Client: The most distinctive residue at my site is an aspartate on a helix, a negative charge right beside greasy valines and a phenylalanine. The target is bacterial coenzyme PQQ synthesis D: MGTNGISQESLVSQVKDIVASDIDDEKVMMSIEKGNYYGLDPVGSRVWELMEKPIKVSELIGALLGRYEVDRQTCEEDVLAFLRELHEAGIVRIEG

The binder is a nanobody, numbered sequentially rather than by an antibody scheme, and starts as: EVQLVESGGGLVQAGGSLRLSCVASGIFFSLKTLAWYRQPPGNERDWVATITVLDTKYADSVKGRFTVSRDNAKNTLYLQMNSLEPEDTATYYCWDKVRNIWGQGTLVTVSS

Structure prediction before any mutation:
Amino acid sequence: MGTNGISQESLVSQVKDIVASDIDDEKVMMSIEKGNYYGLDPVGSRVWELMEKPIKVSELIGALLGRYEVDRQTCEEDVLAFLRELHEAGIVRIEG
Amino acid sequence: EVQLVESGGGLVQAGGSLRLSCVASGIFFSLKTLAWYRQPPGNERDWVATITVLDTKYADSVKGRFTVSRDNAKNTLYLQMNSLEPEDTATYYCWDKVRNIWGQGTLVTVSS
């Protein structure tokens, strides 16, 4: 039932077997194990970079609020939805 | 505040093509889960397609004829409609799933 499992208190990080290449401000990523490709634009790439080491979602949101002119609720809603998509795809992990 | 504005509707003959646009105000467009719905005259809204950051999915009735894409630099979601049929006549809406926000719609009429 708790299939999404991600909240602002969650500790999230990049799955280790993803290879990423930078093209301008965007990323092209590949799952070595699955062979899938993913693309992230500059905003998505910034979120990805913040997860290089485990980070609490609330801290990740705080970093984005400091960088972008966006209201807190919009940032929280969009970021949580984005992280849930990445987690379902198996490229973001929840650590605790 | 987030707003969605559809455009590109019009009259087109059966077999023709049309491209709809949905411009989303606000930031983080590339992270959004967005969808196209349509409401045929006198009927309820039907799901057409959904796009997430990673994937797209289509209703069976439009697979192979409709393609969703987006331009993150322009905050714009597109619906390319090919091989149009009279049954595709509807008001087409863009939808932000997370916020449950709808655009005002754009009318597509497919004539025989």
């Amino acid at each position: 039932m708790g299939t999404n499992g991600i909240s602002q208190e969650s500790l999230v990080s990049q799955v280790k077997d993803i290879v990423a290449s930078d093209i301008d401000d965007e990323k092209v990523m590949m799952s070595i194990e699955k062979g899938n490709y993913y693309g992230l634009d500059p905003v998505g790439s910034r979120v990805w970079e913040l997860m290089e080491k485990p980070i609490k979602v609330s801290e990740l949101i705080g970093a984005l609020l400091g960088r972008y002119e966006v209201d807190r609720q919009t940032c929280e809603e969009d970021v949580l939805a984005f992280l849930r998509e990445l987690h379902e795809a198996g490229i973001v992990r929840i650590e605790g | 505040e987030v707003q969605l504005v559809e455009s590109g509707g019009g009259l087109v003959q059966a077999g023709g093509s049309l491209r709809l646009s949905c411009v989303a105000s606000g930031i983080f467009f590339s992270l959004k889960t967005l969808a196209w719905y349509r409401q045929p005259p006198g009927n309820e809204r039907d799901w057409v397609a959904t796009i997430t950051v990673l994937d797209t999915k289509y209703a069976d009735s439009v697979k192979g004829r409709f393609t969703v894409s987006r331009d993150n630099a322009k905050n714009t979601l597109y619906l390319q409609m090919n091989s149009l049929e009279p049954e595709d006549t509807a008001t087409y809406y863009c939808w932000d799933k997370v916020r449950n926000i709808w655009g005002q719609g754009t009318l597509v009429t497919v004539s025989s």

Consultant: That aspartate is the target's Asp78. All the structures and binding changes I describe come from computer prediction, with nothing measured at the bench.

Client: Take p.Ser30Arg + p.Arg99Lys. The binder's CDR1 Ser30 hydrogen-bonds to target Asp41, and its CDR3 Arg99 forms salt bridges with target Glu77 and Asp78. Is complex formation favoured?

Consultant: It is predicted to be strongly disfavoured, with no reliable pose. Lysine keeps the charge but may not span both acids as arginine does, and position 30 may be crowded. The starting design remains the current lead.

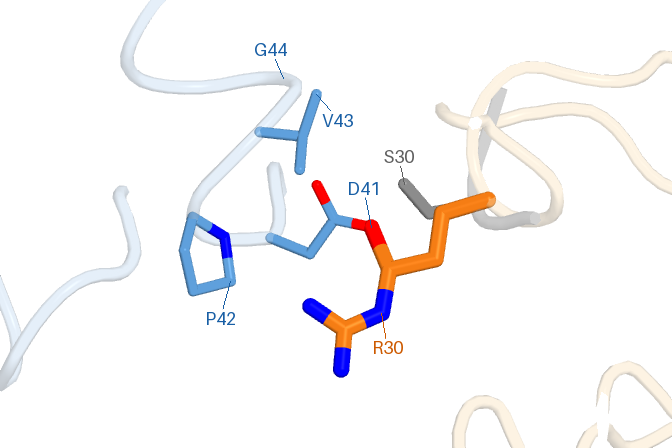
Binder p.Ser30Arg near target Asp41 and Val43, with the old side chain gray, the new one orange and target residues blue. In every panel, a dashed line is a polar contact in that particular model; the description keeps to bonds found in a majority of the models.

Client: Quick question: does p.Ser30Ile + p.Arg99Val, replacing those same partners of the target's acids, bind better?

Consultant: No, predicted binding is far worse, and the placement is uncertain. Neither greasy side chain can hydrogen-bond to a carboxylate, a likely cost.

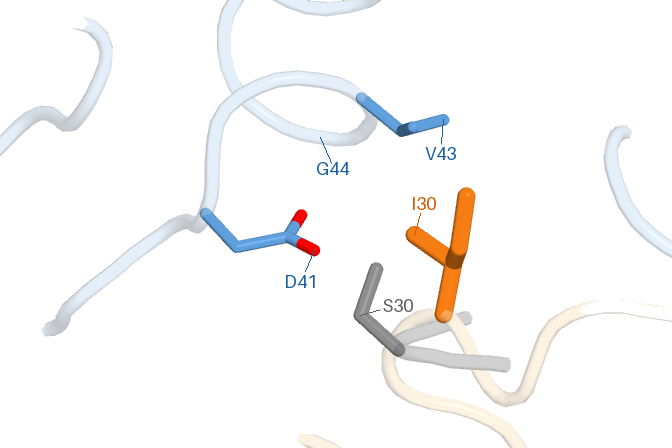
Binder p.Ser30Ile, overlaid on the lead's pose, near target Asp41 and Val43.

Client: In CDR1, Phe28 nestles among target Val43, Tyr68, Val70, Cys75 and Asp78, while Thr33 grazes target Glu85. Does p.Phe28Ser + p.Thr33Phe tighten or loosen the modelled complex?

Consultant: It loosens it greatly, leaving no dependable pose. Serine probably leaves that mostly nonpolar pocket empty, though the new ring at 33 could also interfere.

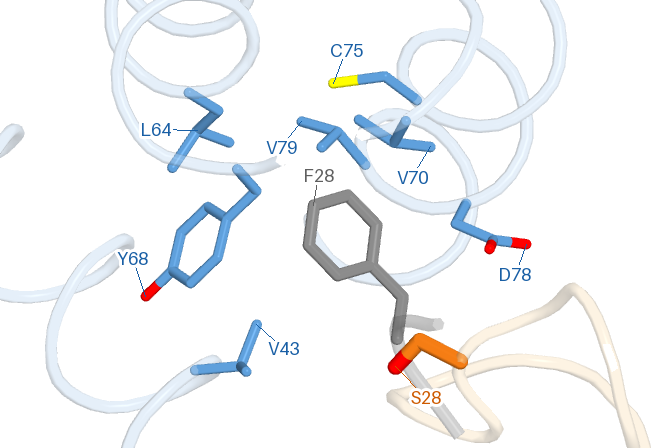
Binder p.Phe28Ser, overlaid on the lead's pose, near target Val43, Tyr68 and Val70.

Client: Which way does binding move with p.Phe28Thr + p.Thr52Ser? Phe28 fills that pocket, and CDR2's Thr52 rests against target Glu85.

Consultant: Steeply downward in the prediction, with no settled arrangement. I suspect threonine is too small and polar to replace the ring.

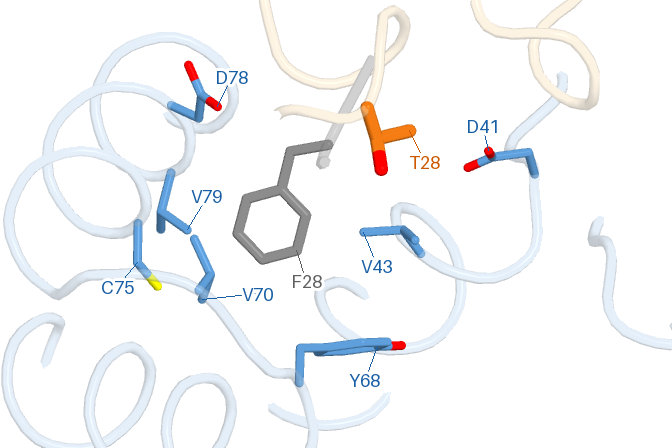
Binder p.Phe28Thr, overlaid on the lead's pose, near target Val43, Val70 and Cys75.

Client: CDR2's Val53 leans on target Phe82, and Arg99 pairs with the two acids. Is p.Val53Leu + p.Arg99Met an improvement or a liability?

Consultant: A predicted liability, though milder than the earlier ones. The pose is unreliable, but methionine cannot form salt bridges, which may explain the loss.

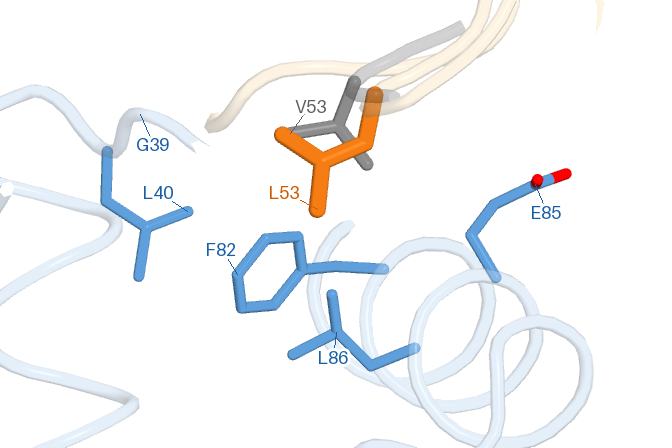
Binder p.Val53Leu, overlaid on the lead's pose, near target Leu40 and Phe82.

Client: Compared with the current lead, does p.Ser30Arg + p.Thr52Lys bind better? The old residues touch target Asp41 and Glu85, respectively.

Consultant: No, predicted binding declines sharply, and no trustworthy pose emerges. Positive charges beside acids sound attractive, but these long side chains may not fit.

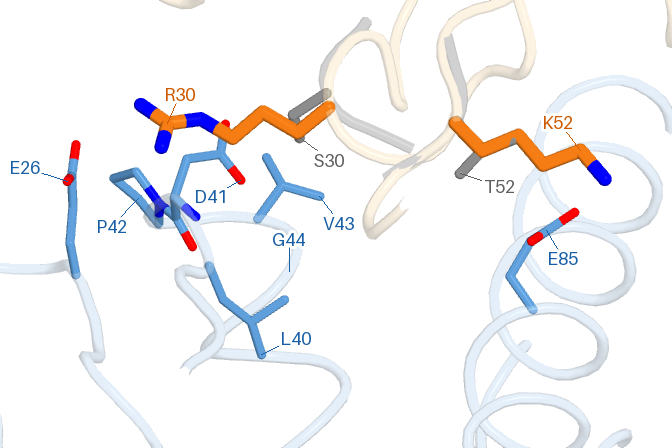
Binder p.Ser30Arg + p.Thr52Lys, overlaid on the lead's pose, near target Asp41 and Glu85.

Client: Is the complex favoured by p.Phe28Tyr + p.Val53Ile, changing the pocket residue and the neighbour of target Phe82?

Consultant: It is heavily disfavoured in the model, with no clear docking. The mutations look conservative, but tyrosine's hydroxyl may lack room or a partner, and isoleucine could add crowding.

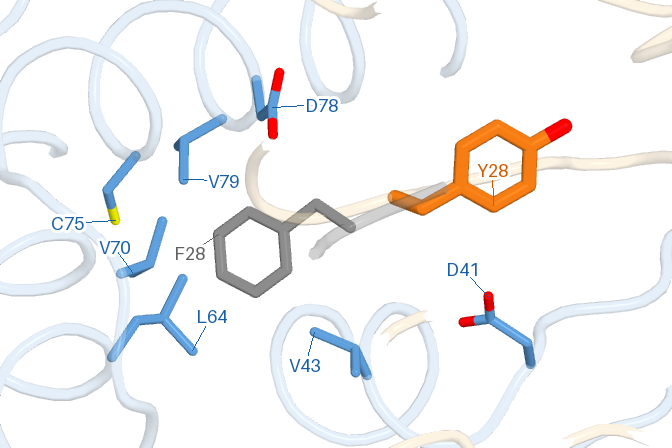
Binder p.Phe28Tyr near target Val43, Leu64 and Cys75.

Client: Does p.Phe28Asn + p.Arg99Ala bind better? Those positions supply the pocket ring and the bridges to target Glu77 and Asp78.

Consultant: No, it is expected to bind far worse, and its position is unresolved. It presumably sacrifices nonpolar burial and charge pairing together.

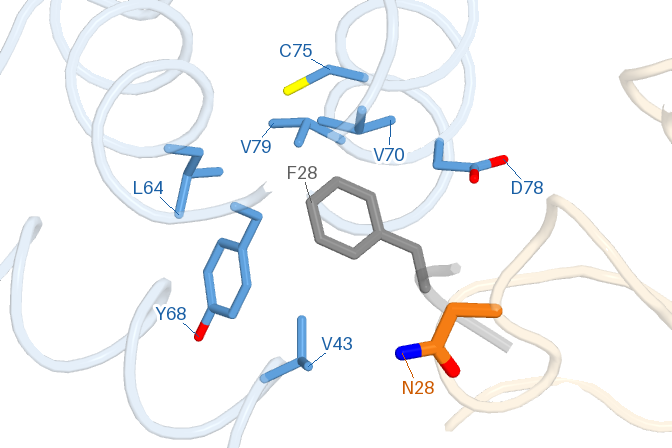
Binder p.Phe28Asn, overlaid on the lead's pose, near target Val43, Val70 and Asp78.

Client: CDR1's Ile27 touches target Val70, and Ser30 bonds to target Asp41. Does p.Ile27Leu + p.Ser30Ala tighten or loosen things?

Consultant: The modelled complex loosens greatly and has no reliable geometry. Losing serine's hydroxyl or reshaping position 27 could matter, but the contacts hardly explain so large a drop.

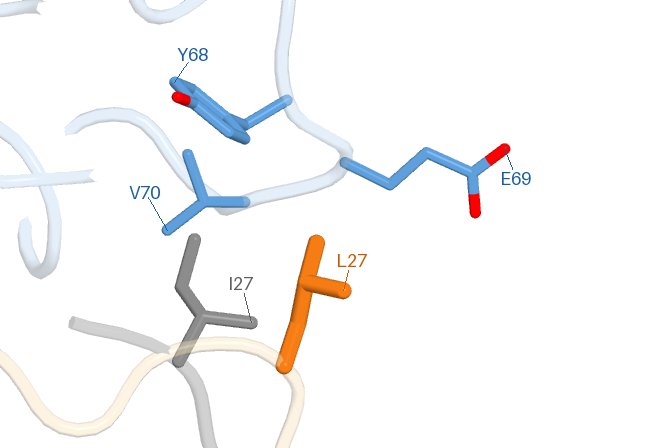
Binder p.Ile27Leu, overlaid on the lead's pose, near target Tyr68 and Val70.

Client: Where does binding go with p.Phe28Tyr + p.Leu54Phe? Phe28 occupies the pocket, and CDR2's Leu54 lies against target Tyr38 and Leu86.

Consultant: Far downward, by prediction, without a credible pose. Tyrosine at 28 recurs as a suspect, although the larger ring at 54 may contribute.

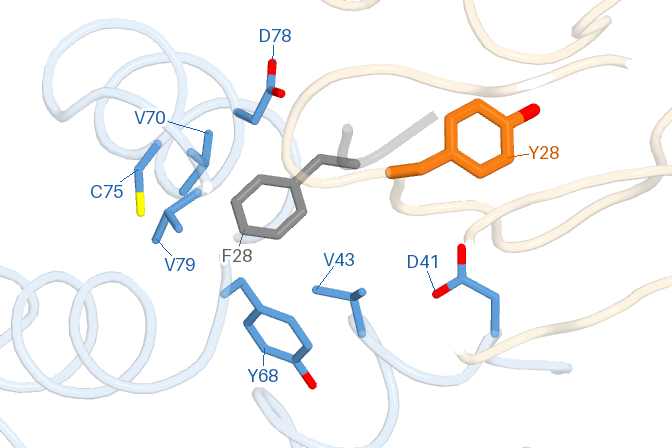
Binder p.Phe28Tyr near target Val43, Tyr68 and Val70.

Client: CDR1's Leu31 contacts target Val43 and Phe82, beside Phe28's pocket. Does p.Phe28Leu + p.Leu31Pro help, or is it a liability?

Consultant: It is a predicted liability, plain rather than severe, with an uncertain pose. Leucine keeps 28 greasy, but proline could distort the loop and give up packing at 31.

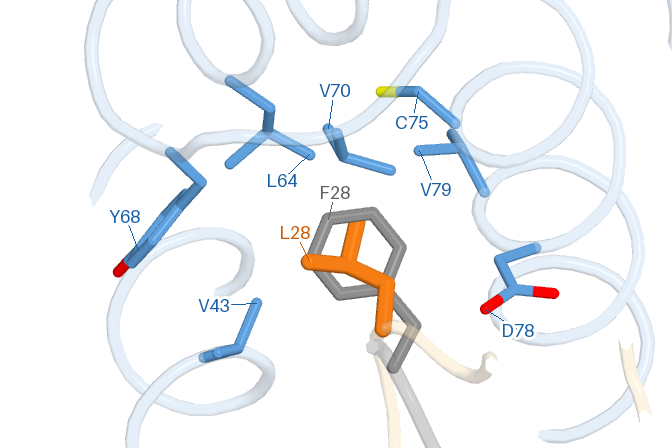
Binder p.Phe28Leu near target Val43, Val70 and Val79.

Client: Against the current lead, does p.Phe28Arg + p.Arg99Lys improve binding? Again these are the pocket residue and the partner of both acids.

Consultant: No, computed binding falls a long way, and no placement is convincing. Despite target Asp78 nearby, burying a charge among nonpolar side chains is probably costly.

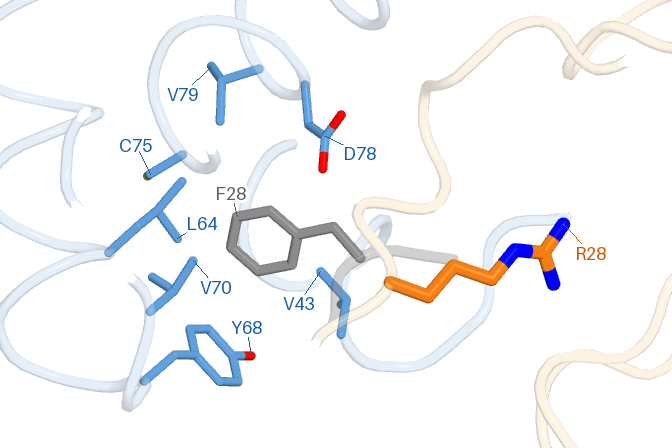
Binder p.Phe28Arg, overlaid on the lead's pose, near target Val43, Cys75 and Asp78.

Client: Is association favoured by p.Phe28Ala + p.Leu54Phe, at the pocket and the patch of target Tyr38 and Leu86?

Consultant: It is strongly disfavoured in the prediction, again with no firm pose. Alanine likely leaves a cavity, so I cannot judge phenylalanine at 54 separately.

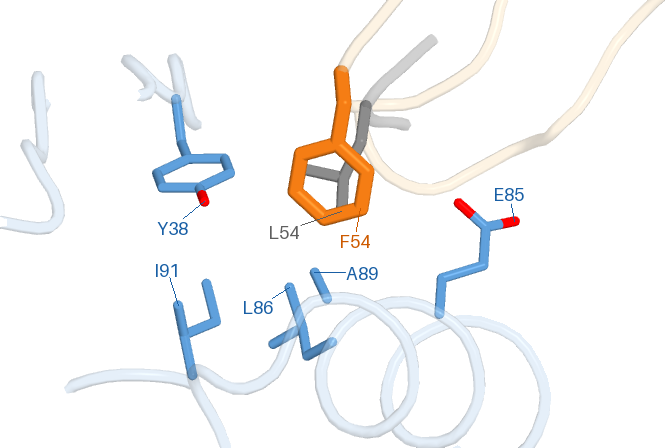
Binder p.Leu54Phe near target Tyr38, Leu86 and Ala89.

Client: CDR3's Val98 touches target Glu77 and Ala81, and Phe28 sits in its pocket. Does p.Phe28Ile + p.Val98Gln bind better?

Consultant: No, predicted binding stays about the same, so the lead is unchanged. Ile28 packs against target Val70, Cys75 and Asp78, and its backbone hydrogen-bonds to Asp78. Gln98 keeps only Ala81, while binder Leu31 gains target Val79 and binder Lys32 packs against Asp78. A sizeable nonpolar side chain can apparently replace the ring, at least in this pairing.

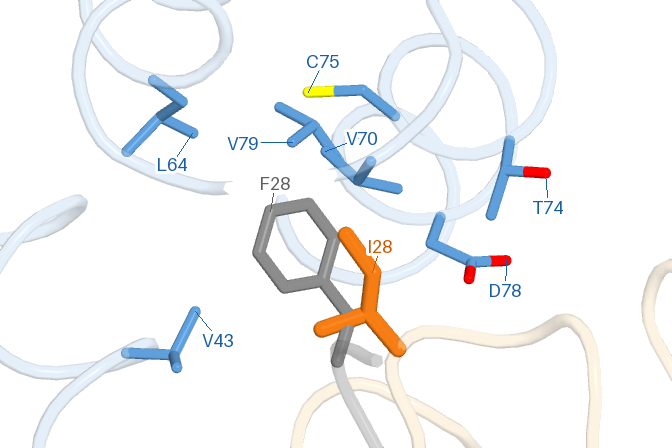
Binder p.Phe28Ile near target Val70, Cys75 and Asp78.

Client: Does p.Thr52Ser + p.Val98Asp tighten or loosen the modelled complex? Thr52 rests on target Glu85, and Val98 on target Glu77 and Ala81.

Consultant: It tightens it greatly, and this becomes the current lead. Ser52 hydrogen-bonds to Glu85, and Asp98 touches Ala81. The binder's Ser30, Leu31 and Lys32 gain packing against target Val43, Val79 and Asp78, respectively. The new bond and a snugger CDR1 may explain the gain, but neither mutation earns sole credit. Serine at 52 also appeared in a losing pair, which suggests threonine at 28 caused that loss.

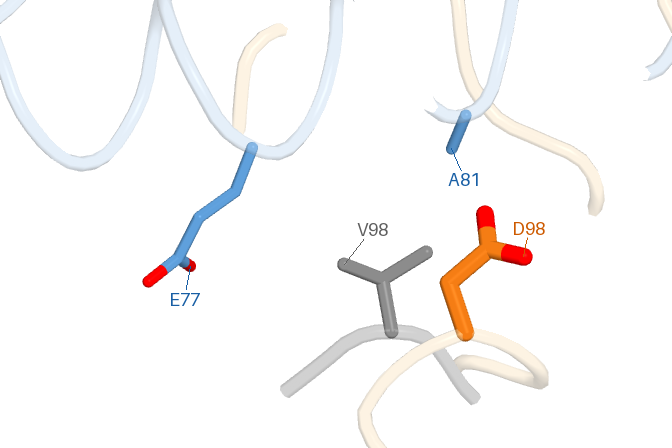
Binder p.Val98Asp near target Glu77 and Ala81.

Client: In this lead, CDR1's Gly26 skims target Thr74. Phe28 also reaches target Leu64 and Val79, and its backbone bonds to Asp78. Which way does p.Gly26Tyr + p.Phe28Tyr move binding?

Consultant: Sharply downward in the model, with no dependable pose. Tyrosine at 28 has now lost with three different partners, though replacing flexible glycine could also strain the loop.

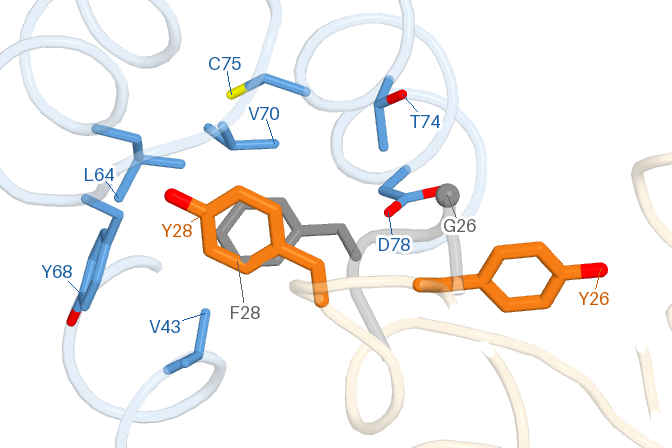
Binder p.Gly26Tyr + p.Phe28Tyr near target Tyr68, Thr74 and Cys75.

Client: Ser30 bonds to target Asp41 and touches Val43, while Leu31 contacts target Val43, Val79 and Phe82. Is p.Ser30Gln + p.Leu31Phe an improvement or a liability?

Consultant: A predicted liability. Gln30 hydrogen-bonds to the target backbone at Gly39 and Asp41, and Phe31 adds target Gly44, Val47 and Asp78. However, binder Phe28 loses target Tyr68 and its backbone bond to Asp78, and binder Lys32 loses its packing there. The added bulk seems to shift the loop, costing more than the new contacts return.

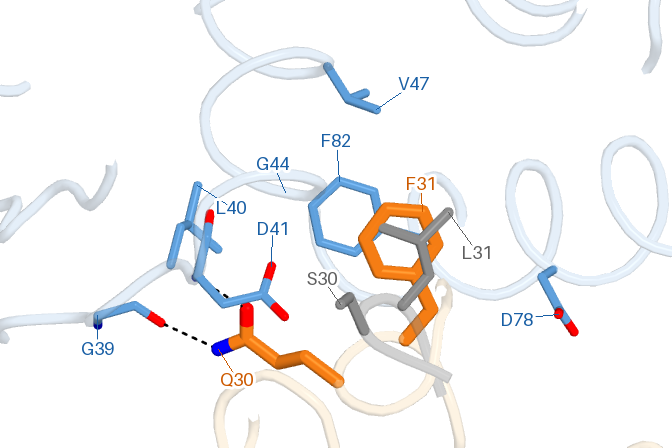
Binder p.Ser30Gln + p.Leu31Phe near target Gly39, Asp41, Val47 and Phe82.

Client: Compared with the current lead, does p.Ser30Tyr + p.Val53Ile bind better? Ser30 meets target Asp41 and Val43, and Val53 now touches target Leu40 and Phe82.

Consultant: No, predicted binding declines greatly. Ile53 keeps both contacts, while Tyr30 keeps Val43 but loses the bond to Asp41. That points toward position 30, without proving it.

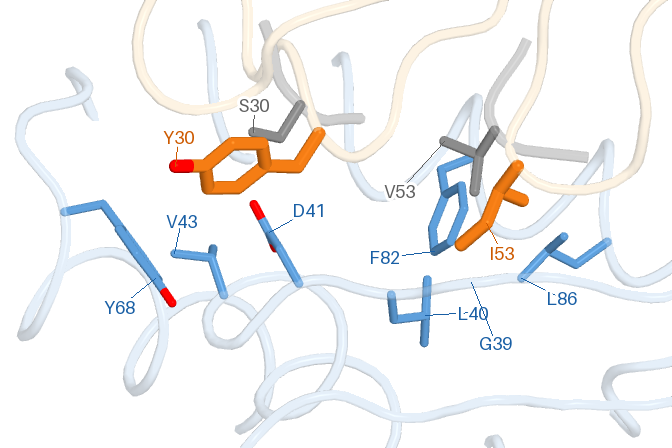
Binder p.Ser30Tyr + p.Val53Ile near target Leu40, Asp41, Val43 and Phe82.

Client: Is complex formation favoured by p.Leu31Ile + p.Val53Glu? Leu31 sits against target Val43, Val79 and Phe82, and Val53 against target Leu40 and Phe82.

Consultant: It is plainly favoured in the prediction and becomes the current lead. Ile31 keeps those contacts and adds Asp78. Glu53 retains its packing and hydrogen-bonds to the backbone of target Asp41, while binder Gly26 gains a backbone bond to target Thr74. These gains apparently outweigh the like charges now close together: binder Glu53, Asp96 and Asp98 near target Asp41, Asp78 and Glu85, respectively. The two mutations' shares cannot be separated.

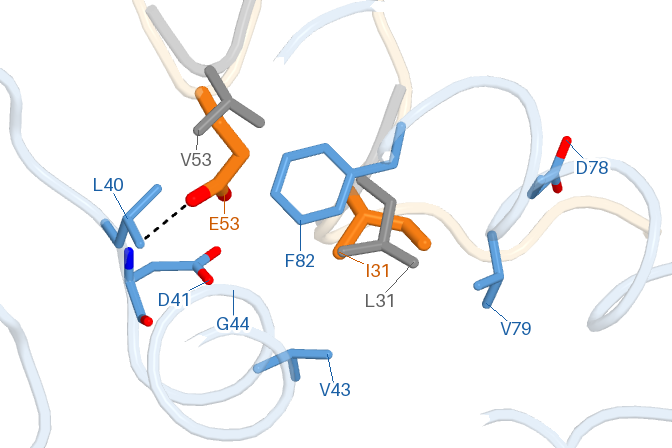
Binder p.Leu31Ile + p.Val53Glu near target Leu40, Asp41, Val79 and Phe82.

Client: Which design is best overall?

Consultant: That one, carrying p.Leu31Ile + p.Thr52Ser + p.Val53Glu + p.Val98Asp. It has a confidently modelled interface and is predicted to bind far better than the start: EVQLVESGGGLVQAGGSLRLSCVASGIFFSIKTLAWYRQPPGNERDWVATISELDTKYADSVKGRFTVSRDNAKNTLYLQMNSLEPEDTATYYCWDKDRNIWGQGTLVTVSS

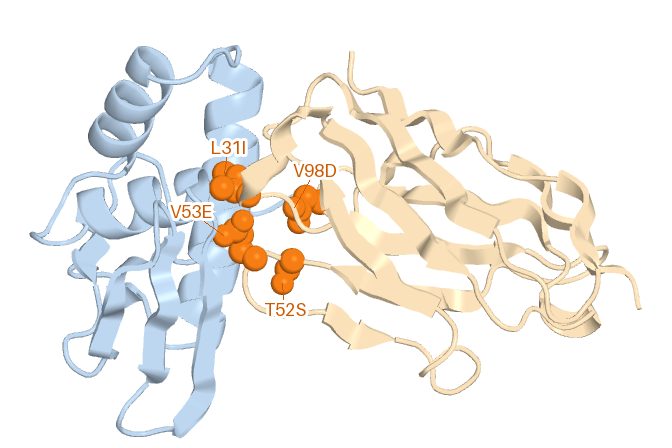
The whole final complex, with the target pale blue, the binder pale orange and side chains that differ from the start as orange spheres.

Client: What does this target want from a binder?

Consultant: The predictions favour nonpolar packing edged by polar contacts, with the caution that every mutation came paired. Binder position 28 needs a substantial hydrophobic side chain for the pocket around target Val43, Tyr68, Val70 and Cys75: phenylalanine, or possibly isoleucine. Isoleucine at 31 suits target Val79 and Phe82, and leucine at 54 covers target Tyr38 and Leu86.

Keep binder Lys32 and Arg99 for salt bridges to target Asp78, with Arg99 also reaching Glu77. Keep serine at 30, where every replacement was in a losing pair, although in the final model it only packs against target Val43. Glutamate at 53 offers both packing and a backbone hydrogen bond. Serine at 52 and aspartate at 98 are favoured together, though it is binder Thr33 that finally bonds to target Glu85.

The predictions argue against small, polar or charged residues at 28, including tyrosine, against extra bulk at 30, and against giving up the arginine at 99.